# Mutating an antibody Fv against a bacterial cytochrome c domain-containing protein

The target is a bacterial cytochrome c domain-containing protein: MKKVFSFIAIATVLGFSGFCTQAKADTNGKALYQAKCAACHGTNATGGVGPDIVGKSGEAVAKAIDKVPMMKSLKSSIGKADANEIGKYLQSLKK

The starting Fv, with heavy (HC) and light (LC) chains each numbered sequentially: VH: EVQLQQSGAELVKPGASVKLSCTASGFTFTDKVFHWVKQRPEQGLEWIGRIRLKRDVIKYDPKFQGKATITADTSSNSAYLQLSSLTSEDTAVYYCSRPNEDYTLEYWGQGTLVTVSA VL: DIQMTQSPSSLSASLGGKVTITCKASQDLIFPVAWYQHKPGKGPRLLIHYNDELAPGIPSRFSGSGSGRDYSFSISNLEPEDIATYYCLQQSDISTFGGGTKLEIK

Co-folded model of the target and the binder:
Amino acid sequence: MKKVFSFIAIATVLGFSGFCTQAKADTNGKALYQAKCAACHGTNATGGVGPDIVGKSGEAVAKAIDKVPMMKSLKSSIGKADANEIGKYLQSLKK
Amino acid sequence: EVQLQQSGAELVKPGASVKLSCTASGFTFTDKVFHWVKQRPEQGLEWIGRIRLKRDVIKYDPKFQGKATITADTSSNSAYLQLSSLTSEDTAVYYCSRPNEDYTLEYWGQGTLVTVSA
Amino acid sequence: DIQMTQSPSSLSASLGGKVTITCKASQDLIFPVAWYQHKPGKGPRLLIHYNDELAPGIPSRFSGSGSGRDYSFSISNLEPEDIATYYCLQQSDISTFGGGTKLEIK
Repeated sequence: MKKVFSFIAIATVLGFSGFCTQAKADTNGKALYQAKCAACHGTNATGGVGPDIVGKSGEAVAKAIDKVPMMKSLKSSIGKADANEIGKYLQSLKK
Repeated sequence: EVQLQQSGAELVKPGASVKLSCTASGFTFTDKVFHWVKQRPEQGLEWIGRIRLKRDVIKYDPKFQGKATITADTSSNSAYLQLSSLTSEDTAVYYCSRPNEDYTLEYWGQGTLVTVSA
Repeated sequence: DIQMTQSPSSLSASLGGKVTITCKASQDLIFPVAWYQHKPGKGPRLLIHYNDELAPGIPSRFSGSGSGRDYSFSISNLEPEDIATYYCLQQSDISTFGGGTKLEIK
């Protein structure tokens, strides 16, 4: 007679603590700045090819990436959370 | 109308120094940046460096460290290129340039010929 | 340090023809490439910015393209006034011109 197959769904209990240790939550805005921004704005954010951006907020960073044609290539690699971390770093450079 | 007016031609002896000037007028863009570029006969264009007048931030191509010194004077809206210990390799036309609002080097001076001859 | 390898170093073409000049970067570029025309006794003239956009007042027979490391520049319908040397420029912490292409027209 015909075989009956029982499929037991394996629960997705394989949670990764990687979500709890997501790099974005622990990511240093300085590291993001150096990797993504310093080539154009200088190591100290005082300007290079592009302008001095010392003191810019995360909101200003996100807005500039969205609106400035020169920076539109960054839009796919810098999300809102990344922009916020970069802004915290840029704000910390004010004296 | 925007202009970059450069100083006149220089005939100098080996081992001497020379200081070239570039004065900007007619620019409304507030981020004041000057670039210097060297053009030797048959050798093409070489970027020397730039100065941003805000905080006097200067960057050089390493090939020109010790050879070139870039300075500026905000009150006269001018930048300067000093070349030291001149040799025949320094015989060239030197251009100043300023970026447009998108930071592309759109504006150029007429060039200054420096001739190093014994 | 970013190298810009521009090819060819010289070329000769007929009036009304088309030429293509290339620049290859030693690494991916973030800031858009610009292209310049240089004639003796004059400062460089911006032709193309943003990799592929004409500068103000530049005729549409000039064009640019490219991304990453590979960039191209073309002149169609060649005219006598196109006799010049052409350069690509990358801008970053240190800016670098290509070696230049000397164009002659028969």

Every structure and binding outcome here is computed, not measured.

## The target's glycine-rich loop and Met70

The first candidate pairs HC R52Q with LC Y50M. HC Arg52 lies against target Gly47 and Pro51 and hydrogen-bonds to the backbone of Gly48 and Gly50, while LC Tyr50 rests on target Met70. Once these mutations are introduced, the Fv becomes a far weaker predicted binder, so the starting design remains the reference, the best so far. No reliable pose emerges. Glutamine may be too short for those hydrogen bonds, though the two mutations cannot be separated.

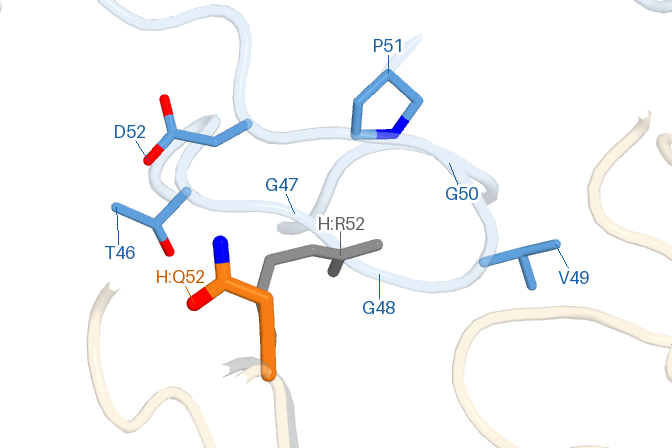
HC R52Q overlaid on the earlier pose beside target Thr46 to Asp52, with the old side chain gray, the new one orange and the target blue. Each close-up shows one of several predicted models, with close polar atoms joined by dashes; some don't hold up in repeat predictions, and the text doesn't count them.

Next come HC D102H, HC Y103G and LC I94V. HC Asp102 grazes target Met70, HC Tyr103 covers target Val49, Gly50 and Pro51, and LC Ile94 makes no lasting contact. Here the prediction is that the variant binds much worse. It has no settled placement, plausibly because glycine leaves a hole where the ring sat.

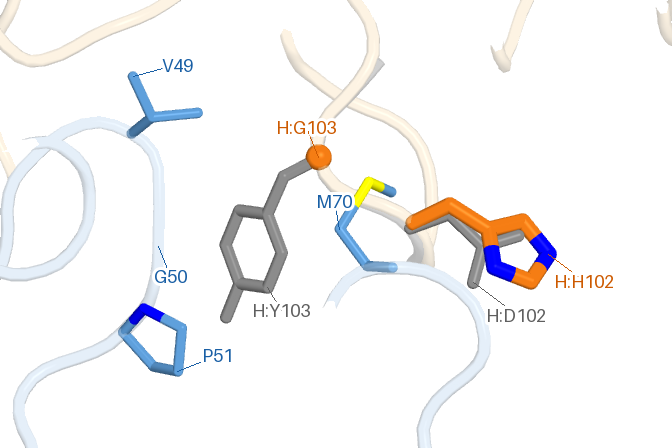
HC Y103G and D102H overlaid on the earlier pose, with target Val49, Gly50, Pro51 and Met70.

HC K54R, D102A and Y103W revisit those two HC positions and also replace HC Lys54, which forms a salt bridge with target Asp52. Swapped into the reference, they severely impair modelled binding. With no dependable pose, contacts cannot explain why, particularly as both the positive charge and an aromatic ring survive.

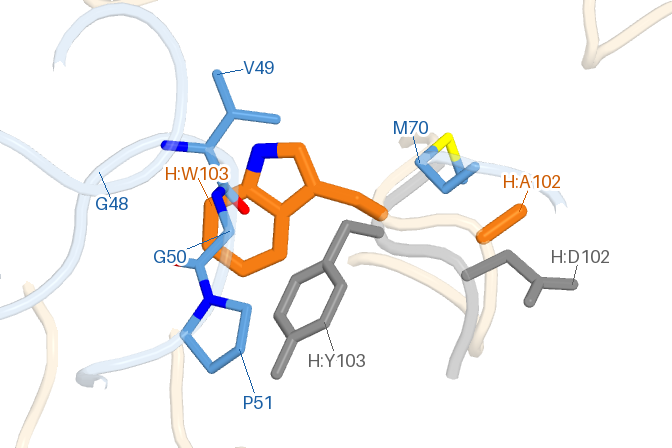
HC Y103W and D102A overlaid on the earlier pose, with target Gly48 to Pro51 and Met70.

Another candidate combines HC F29S, V57L, Y103G and T104L. Beyond HC Tyr103 on the target loop, only HC Val57 reaches the target, brushing Thr46 and Gly47. The computed outcome is a binder likely far looser than the reference. Its placement is uncertain, and the missing ring is again a suspect.

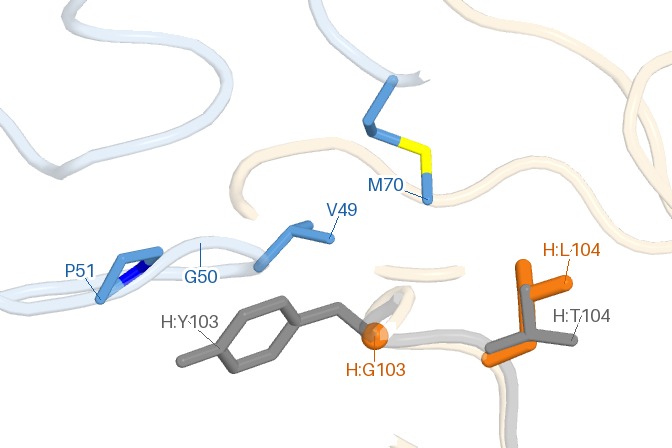
HC Y103G and T104L overlaid on the earlier pose, with target Val49 to Pro51 and Met70.

Now take HC D102M with LC Y50F and S92I. HC Asp102 and LC Tyr50 border target Met70, and LC Ser92 just reaches target Ala39 and Val49. In the modelled complex, this variant binds more favorably and becomes the reference. HC Met102 sits against target Pro69 and Met70, LC Phe50 keeps the Met70 contact, and LC Ile92 skims target Ala39 and Cys40. Nonpolar side chains probably suit the helical Pro69–Met70 patch better than a carboxylate, which is costly to strip of water, but no single mutation can claim the gain.

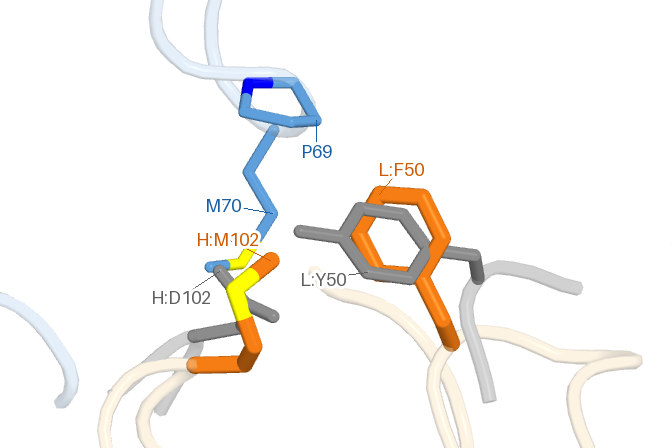
LC Y50F and HC D102M beside target Pro69 and Met70.

## CDR-H2 and the aromatic contacts

HC R52D, HC Y103N and LC F31I alter the arginine bonded to the target backbone, the tyrosine on target Val49 and Pro51, and the phenylalanine spanning target Val49 and Met70. With these in place, the Fv is predicted to be a far weaker binder. No clear pose remains. Aspartate cannot donate arginine's hydrogen bonds, and losing two rings probably adds to the cost.

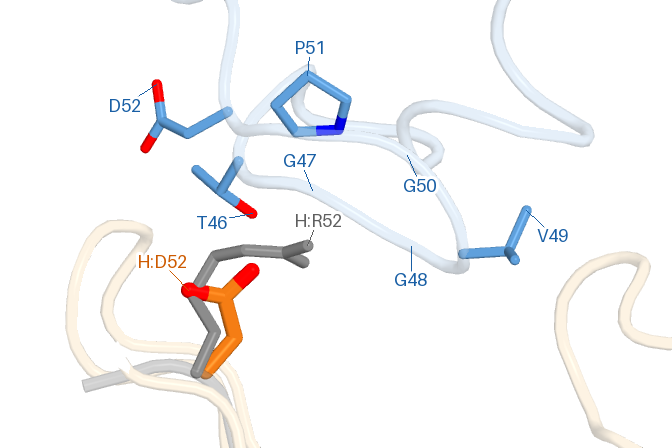
HC R52D overlaid on the earlier pose beside target Thr46 to Asp52.

The next set is HC R55S and M102Y with LC F50Y and E53K. HC Arg55 touches target Thr46 and Val54 and pairs with Asp52. HC Met102 and LC Phe50 cover the target's Met70 patch, while LC Glu53 has no steady partner. This variant, by prediction, binds worse. Both tyrosines contact target Pro69 and Met70, LC Lys53 stays free, and HC Asp31 gains target Pro51. HC Ser55 touches target Thr46 and Asp52 and hydrogen-bonds to the Thr46 backbone. However, the salt bridges from both HC 54 and HC 55 disappear, which may outweigh those gains.

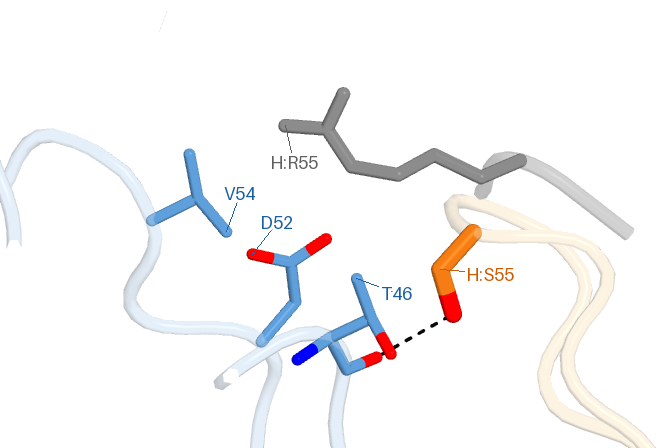
HC R55S beside target Thr46, Asp52 and Val54.

HC R52G, HC R55K and LC F31Y change the residues that meet, respectively, the target's loop backbone, its Asp52, and its Val49 and Met70. Placed in the reference, they sharply reduce computed binding. The complex is poorly defined. Glycine in place of the backbone-binding arginine is the likeliest cause, although the two conservative swaps may contribute.

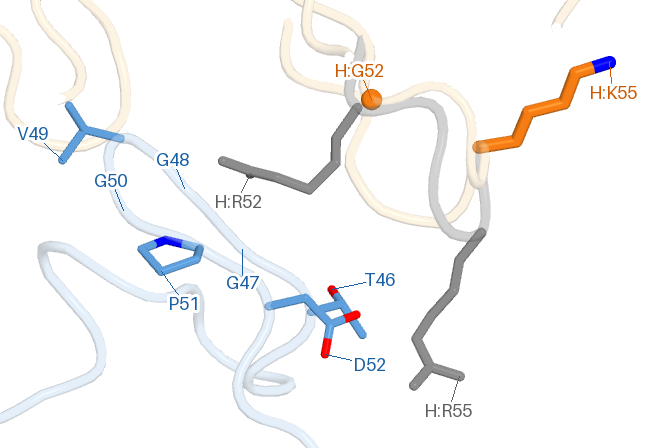
HC R52G and R55K overlaid on the earlier pose beside target Thr46 to Asp52.

HC R55Y, LC F31T and LC F50M replace a partner of target Asp52 and both phenylalanines on target Met70. The expected result is a much looser binder than the reference. HC Tyr55 keeps only target Thr46, and LC Thr31 loses target Val49 and merely brushes Cys40 and Met70. LC Met50 does cover target Pro69 and Met70, and LC Asp93 gains a backbone-to-backbone hydrogen bond with target Ala39. Apparently these cannot repay the lost salt bridge and aromatic packing.

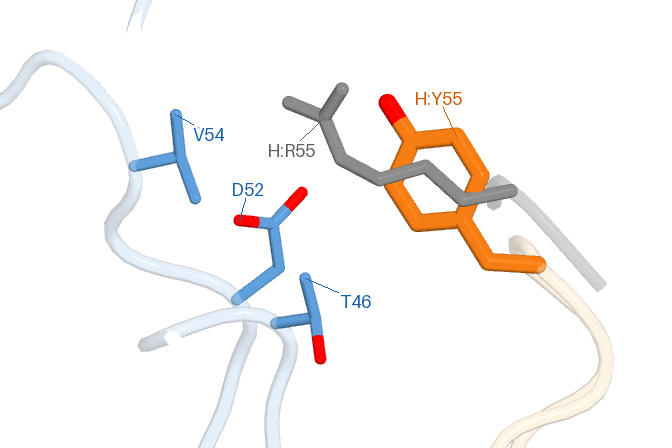
HC R55Y beside target Thr46, Asp52 and Val54.

HC D31F and R55D arrive with LC F31I and I92P. HC Asp31 grazes target Pro51 and LC Ile92 grazes target Ala39 and Cys40, whereas HC Arg55 holds target Asp52 and LC Phe31 spans target Val49 and Met70. In the model, this variant binds far less favorably. No pose is trustworthy, but an aspartate facing target Asp52 would plausibly turn attraction into repulsion.

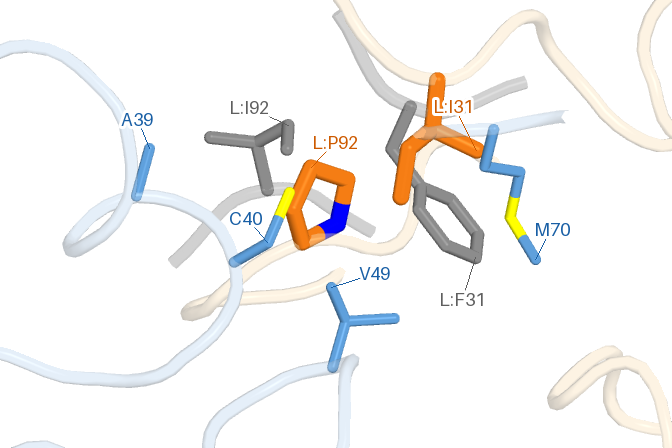
LC F31I and I92P overlaid on the earlier pose, with target Ala39, Cys40, Val49 and Met70.

Consider HC R50T, K54Y and R55Y with LC F50W. HC Arg50 hydrogen-bonds to the backbone of target Gly48, HC Lys54 and Arg55 share target Asp52, and LC Phe50 meets target Met70. Assessed computationally, the variant binds far less strongly than the reference. It finds no convincing placement, perhaps because Asp52 loses both positive partners.

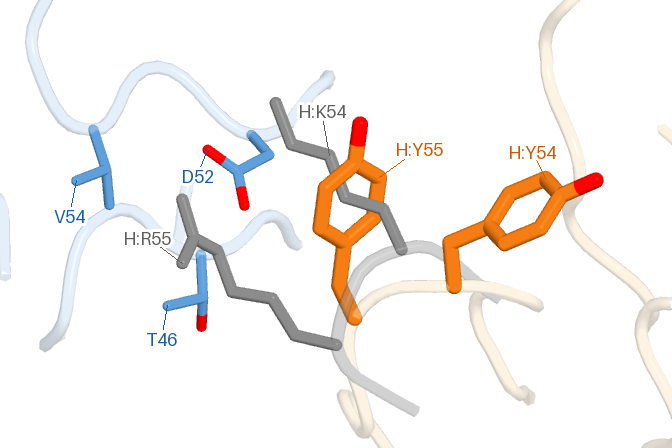
HC R55Y and K54Y overlaid on the earlier pose, with target Thr46, Asp52 and Val54.

HC R50S and Y103W replace that arginine on target Gly48 and the tyrosine on target Val49 and Pro51. Once both are introduced, predicted binding is about as tight as before, and the reference stays. HC Ser50 loses contact, while HC Trp103 spreads over target His41, Val49, Gly50, Pro51, Met70 and Met71. HC Asp31 and Arg52 also gain target Pro51, and LC Ile30 gains target Ala39. The larger ring may offset the lost hydrogen bond, or that bond may matter little.

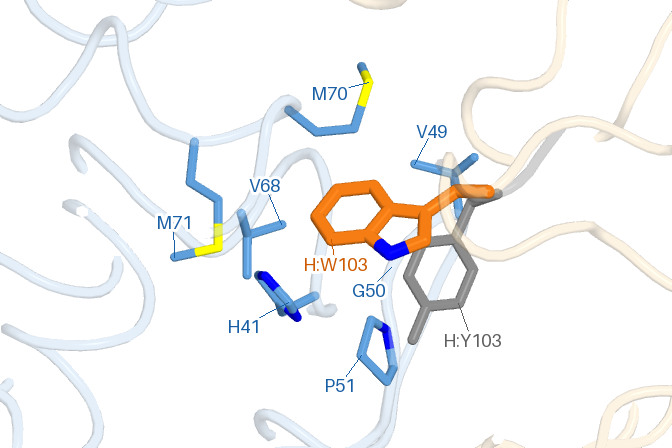
HC Y103W, with the old binder overlaid on the new pose, among target His41, Val49 to Pro51, Val68, Met70 and Met71.

HC R52A and LC F31R act on the arginine holding target Gly48 and Gly50 and the ring between target Val49 and Met70. The prediction for this pair is much worse binding. The pose is unreliable, but alanine has no side-chain donors, and a charge presumably fits poorly on that nonpolar surface.

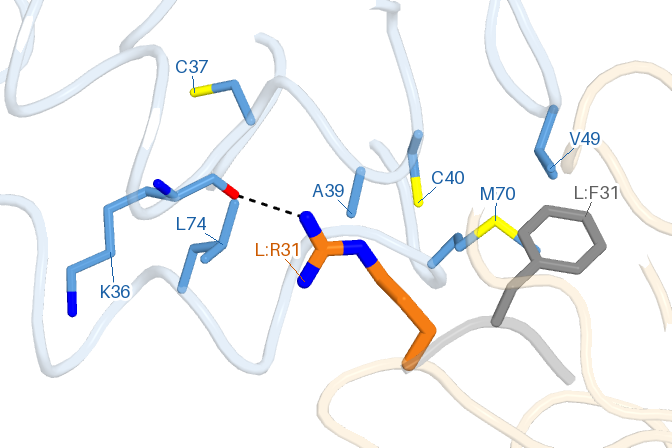
LC F31R near target Ala39, Cys40, Val49 and Met70.

HC R52K and V57T come with LC F50E and D93V. HC Arg52 grips the target loop, HC Val57 brushes target Thr46 and Gly47, LC Phe50 lies on target Met70, and LC Asp93 skims target Ala39. Swapped into the reference, the set impairs predicted binding. HC Lys52 still bonds to the backbone of target Gly48 and Gly50, HC Thr57 meets target Thr46, and LC Val93 stays peripheral. LC Glu50 hardly reaches target Met70, and LC Pro32 loses it. Despite extra packing by HC Asp31, Arg55 and Tyr103, a carboxylate beside Met70 may be too costly.

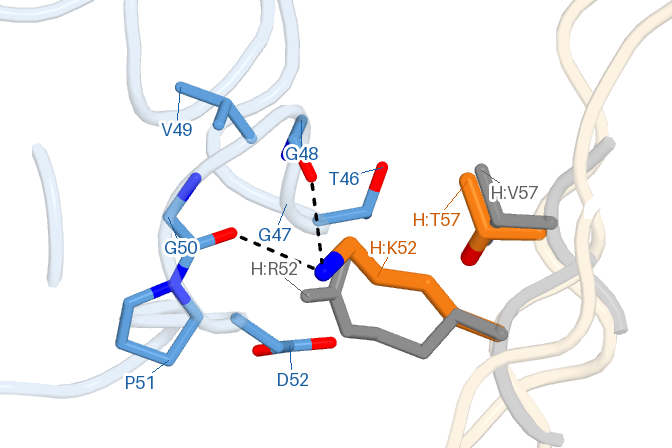
HC R52K and V57T beside target Thr46 to Asp52.

HC K54R, R55H, V57H and M102F change both partners of target Asp52, the valine near target Thr46, and the methionine on target Pro69 and Met70. The modelled outcome is a binder likely far looser than the reference. No firm pose is available. Mostly neutral histidine would be a poor salt-bridge partner, though any of the four mutations could matter.

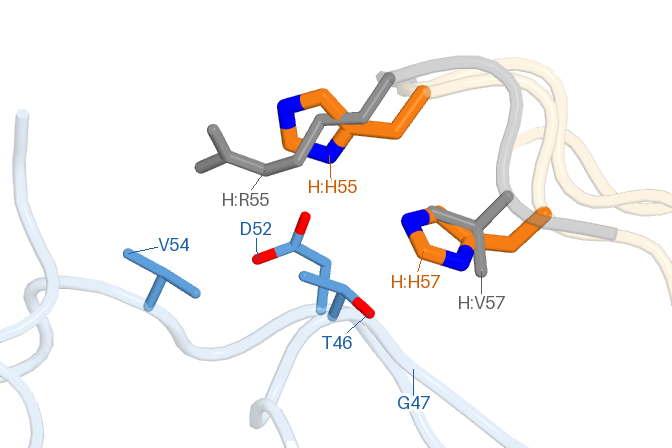
HC R55H and V57H beside target Thr46, Gly47, Asp52 and Val54.

## The LC rim and CDR-H3

LC E53K and I94V change two residues without persistent target contacts. In the computed complex, the variant binds more favorably and becomes the reference. Neither new side chain engages the target, so contacts do not explain the gain. Both mutations appear in earlier rejected sets, which shows how little a group's result says about each member.

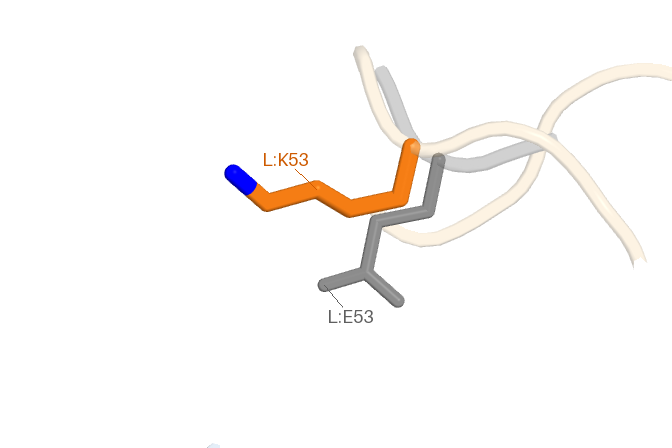
LC E53K, with no target residue close enough to draw.

HC E101S and Y103W are combined with LC I30P and S95D. HC Tyr103 lies on target Val49 and Pro51, LC Ile30 now touches target Cys40, and the other two have no steady contact. Assessed against the reference, the variant is predicted to bind more strongly, and it is kept. HC Trp103 retains the tyrosine's partners and adds target Met70. LC Pro30 only grazes target Ala39 and Cys40, and HC Ser101 and LC Asp95 stay free. HC Asp31 gains target Pro51, LC Phe31 gains target Cys40, and HC Arg55 shifts its packing from target Thr46 to Asp52. An indole bridging loop and helix is a reasonable explanation, although it is never tested alone.

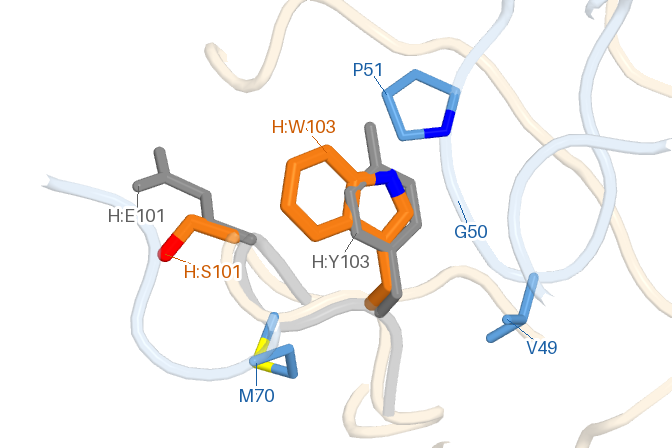
HC Y103W and E101S beside target Val49, Gly50, Pro51 and Met70.

## The whole interface

That candidate is the best overall, with far better predicted binding than the start and a confidently modelled interface. It carries HC E101S, D102M and Y103W, and LC I30P, Y50F, E53K, S92I, I94V and S95D.

Its sequence: VH: EVQLQQSGAELVKPGASVKLSCTASGFTFTDKVFHWVKQRPEQGLEWIGRIRLKRDVIKYDPKFQGKATITADTSSNSAYLQLSSLTSEDTAVYYCSRPNSMWTLEYWGQGTLVTVSA VL: DIQMTQSPSSLSASLGGKVTITCKASQDLPFPVAWYQHKPGKGPRLLIHFNDKLAPGIPSRFSGSGSGRDYSFSISNLEPEDIATYYCLQQIDVDTFGGGTKLEIK

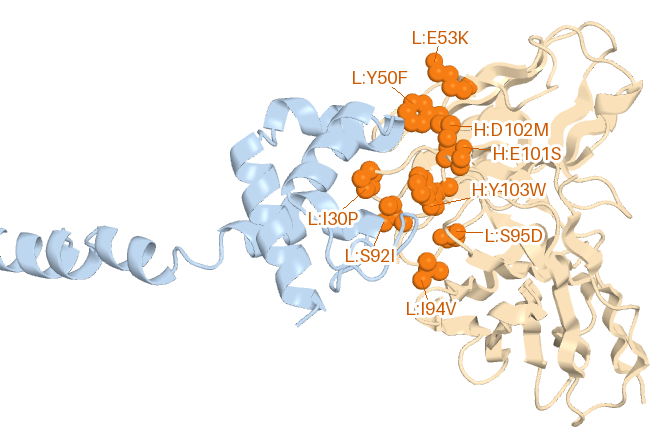
The final complex, with the target pale blue, the binder pale orange and side chains that differ from the start as orange spheres.

Since every candidate changes several residues, the preferences at each position are inferences. Along the target's glycine-rich loop, the predictions favor a long hydrogen-bond donor at HC 52 for the exposed backbone of Gly48 and Gly50. Arginine is the best supported, although lysine reaches the same backbone. They also favor HC Lys54 and Arg55 as positive partners for target Asp52. HC Arg50 looks more negotiable, at least alongside HC Trp103.

Across target Val49, Pro51, Pro69 and Met70, the predictions favor nonpolar cover: a large aromatic at HC 103, methionine at HC 102, and phenylalanines at LC 31 and 50, supported by LC Pro32 and Gln91. They disfavor combinations that shorten HC 52, remove the positive charges facing target Asp52, strip the rings from HC 103 or LC 31, or put a charge against target Met70.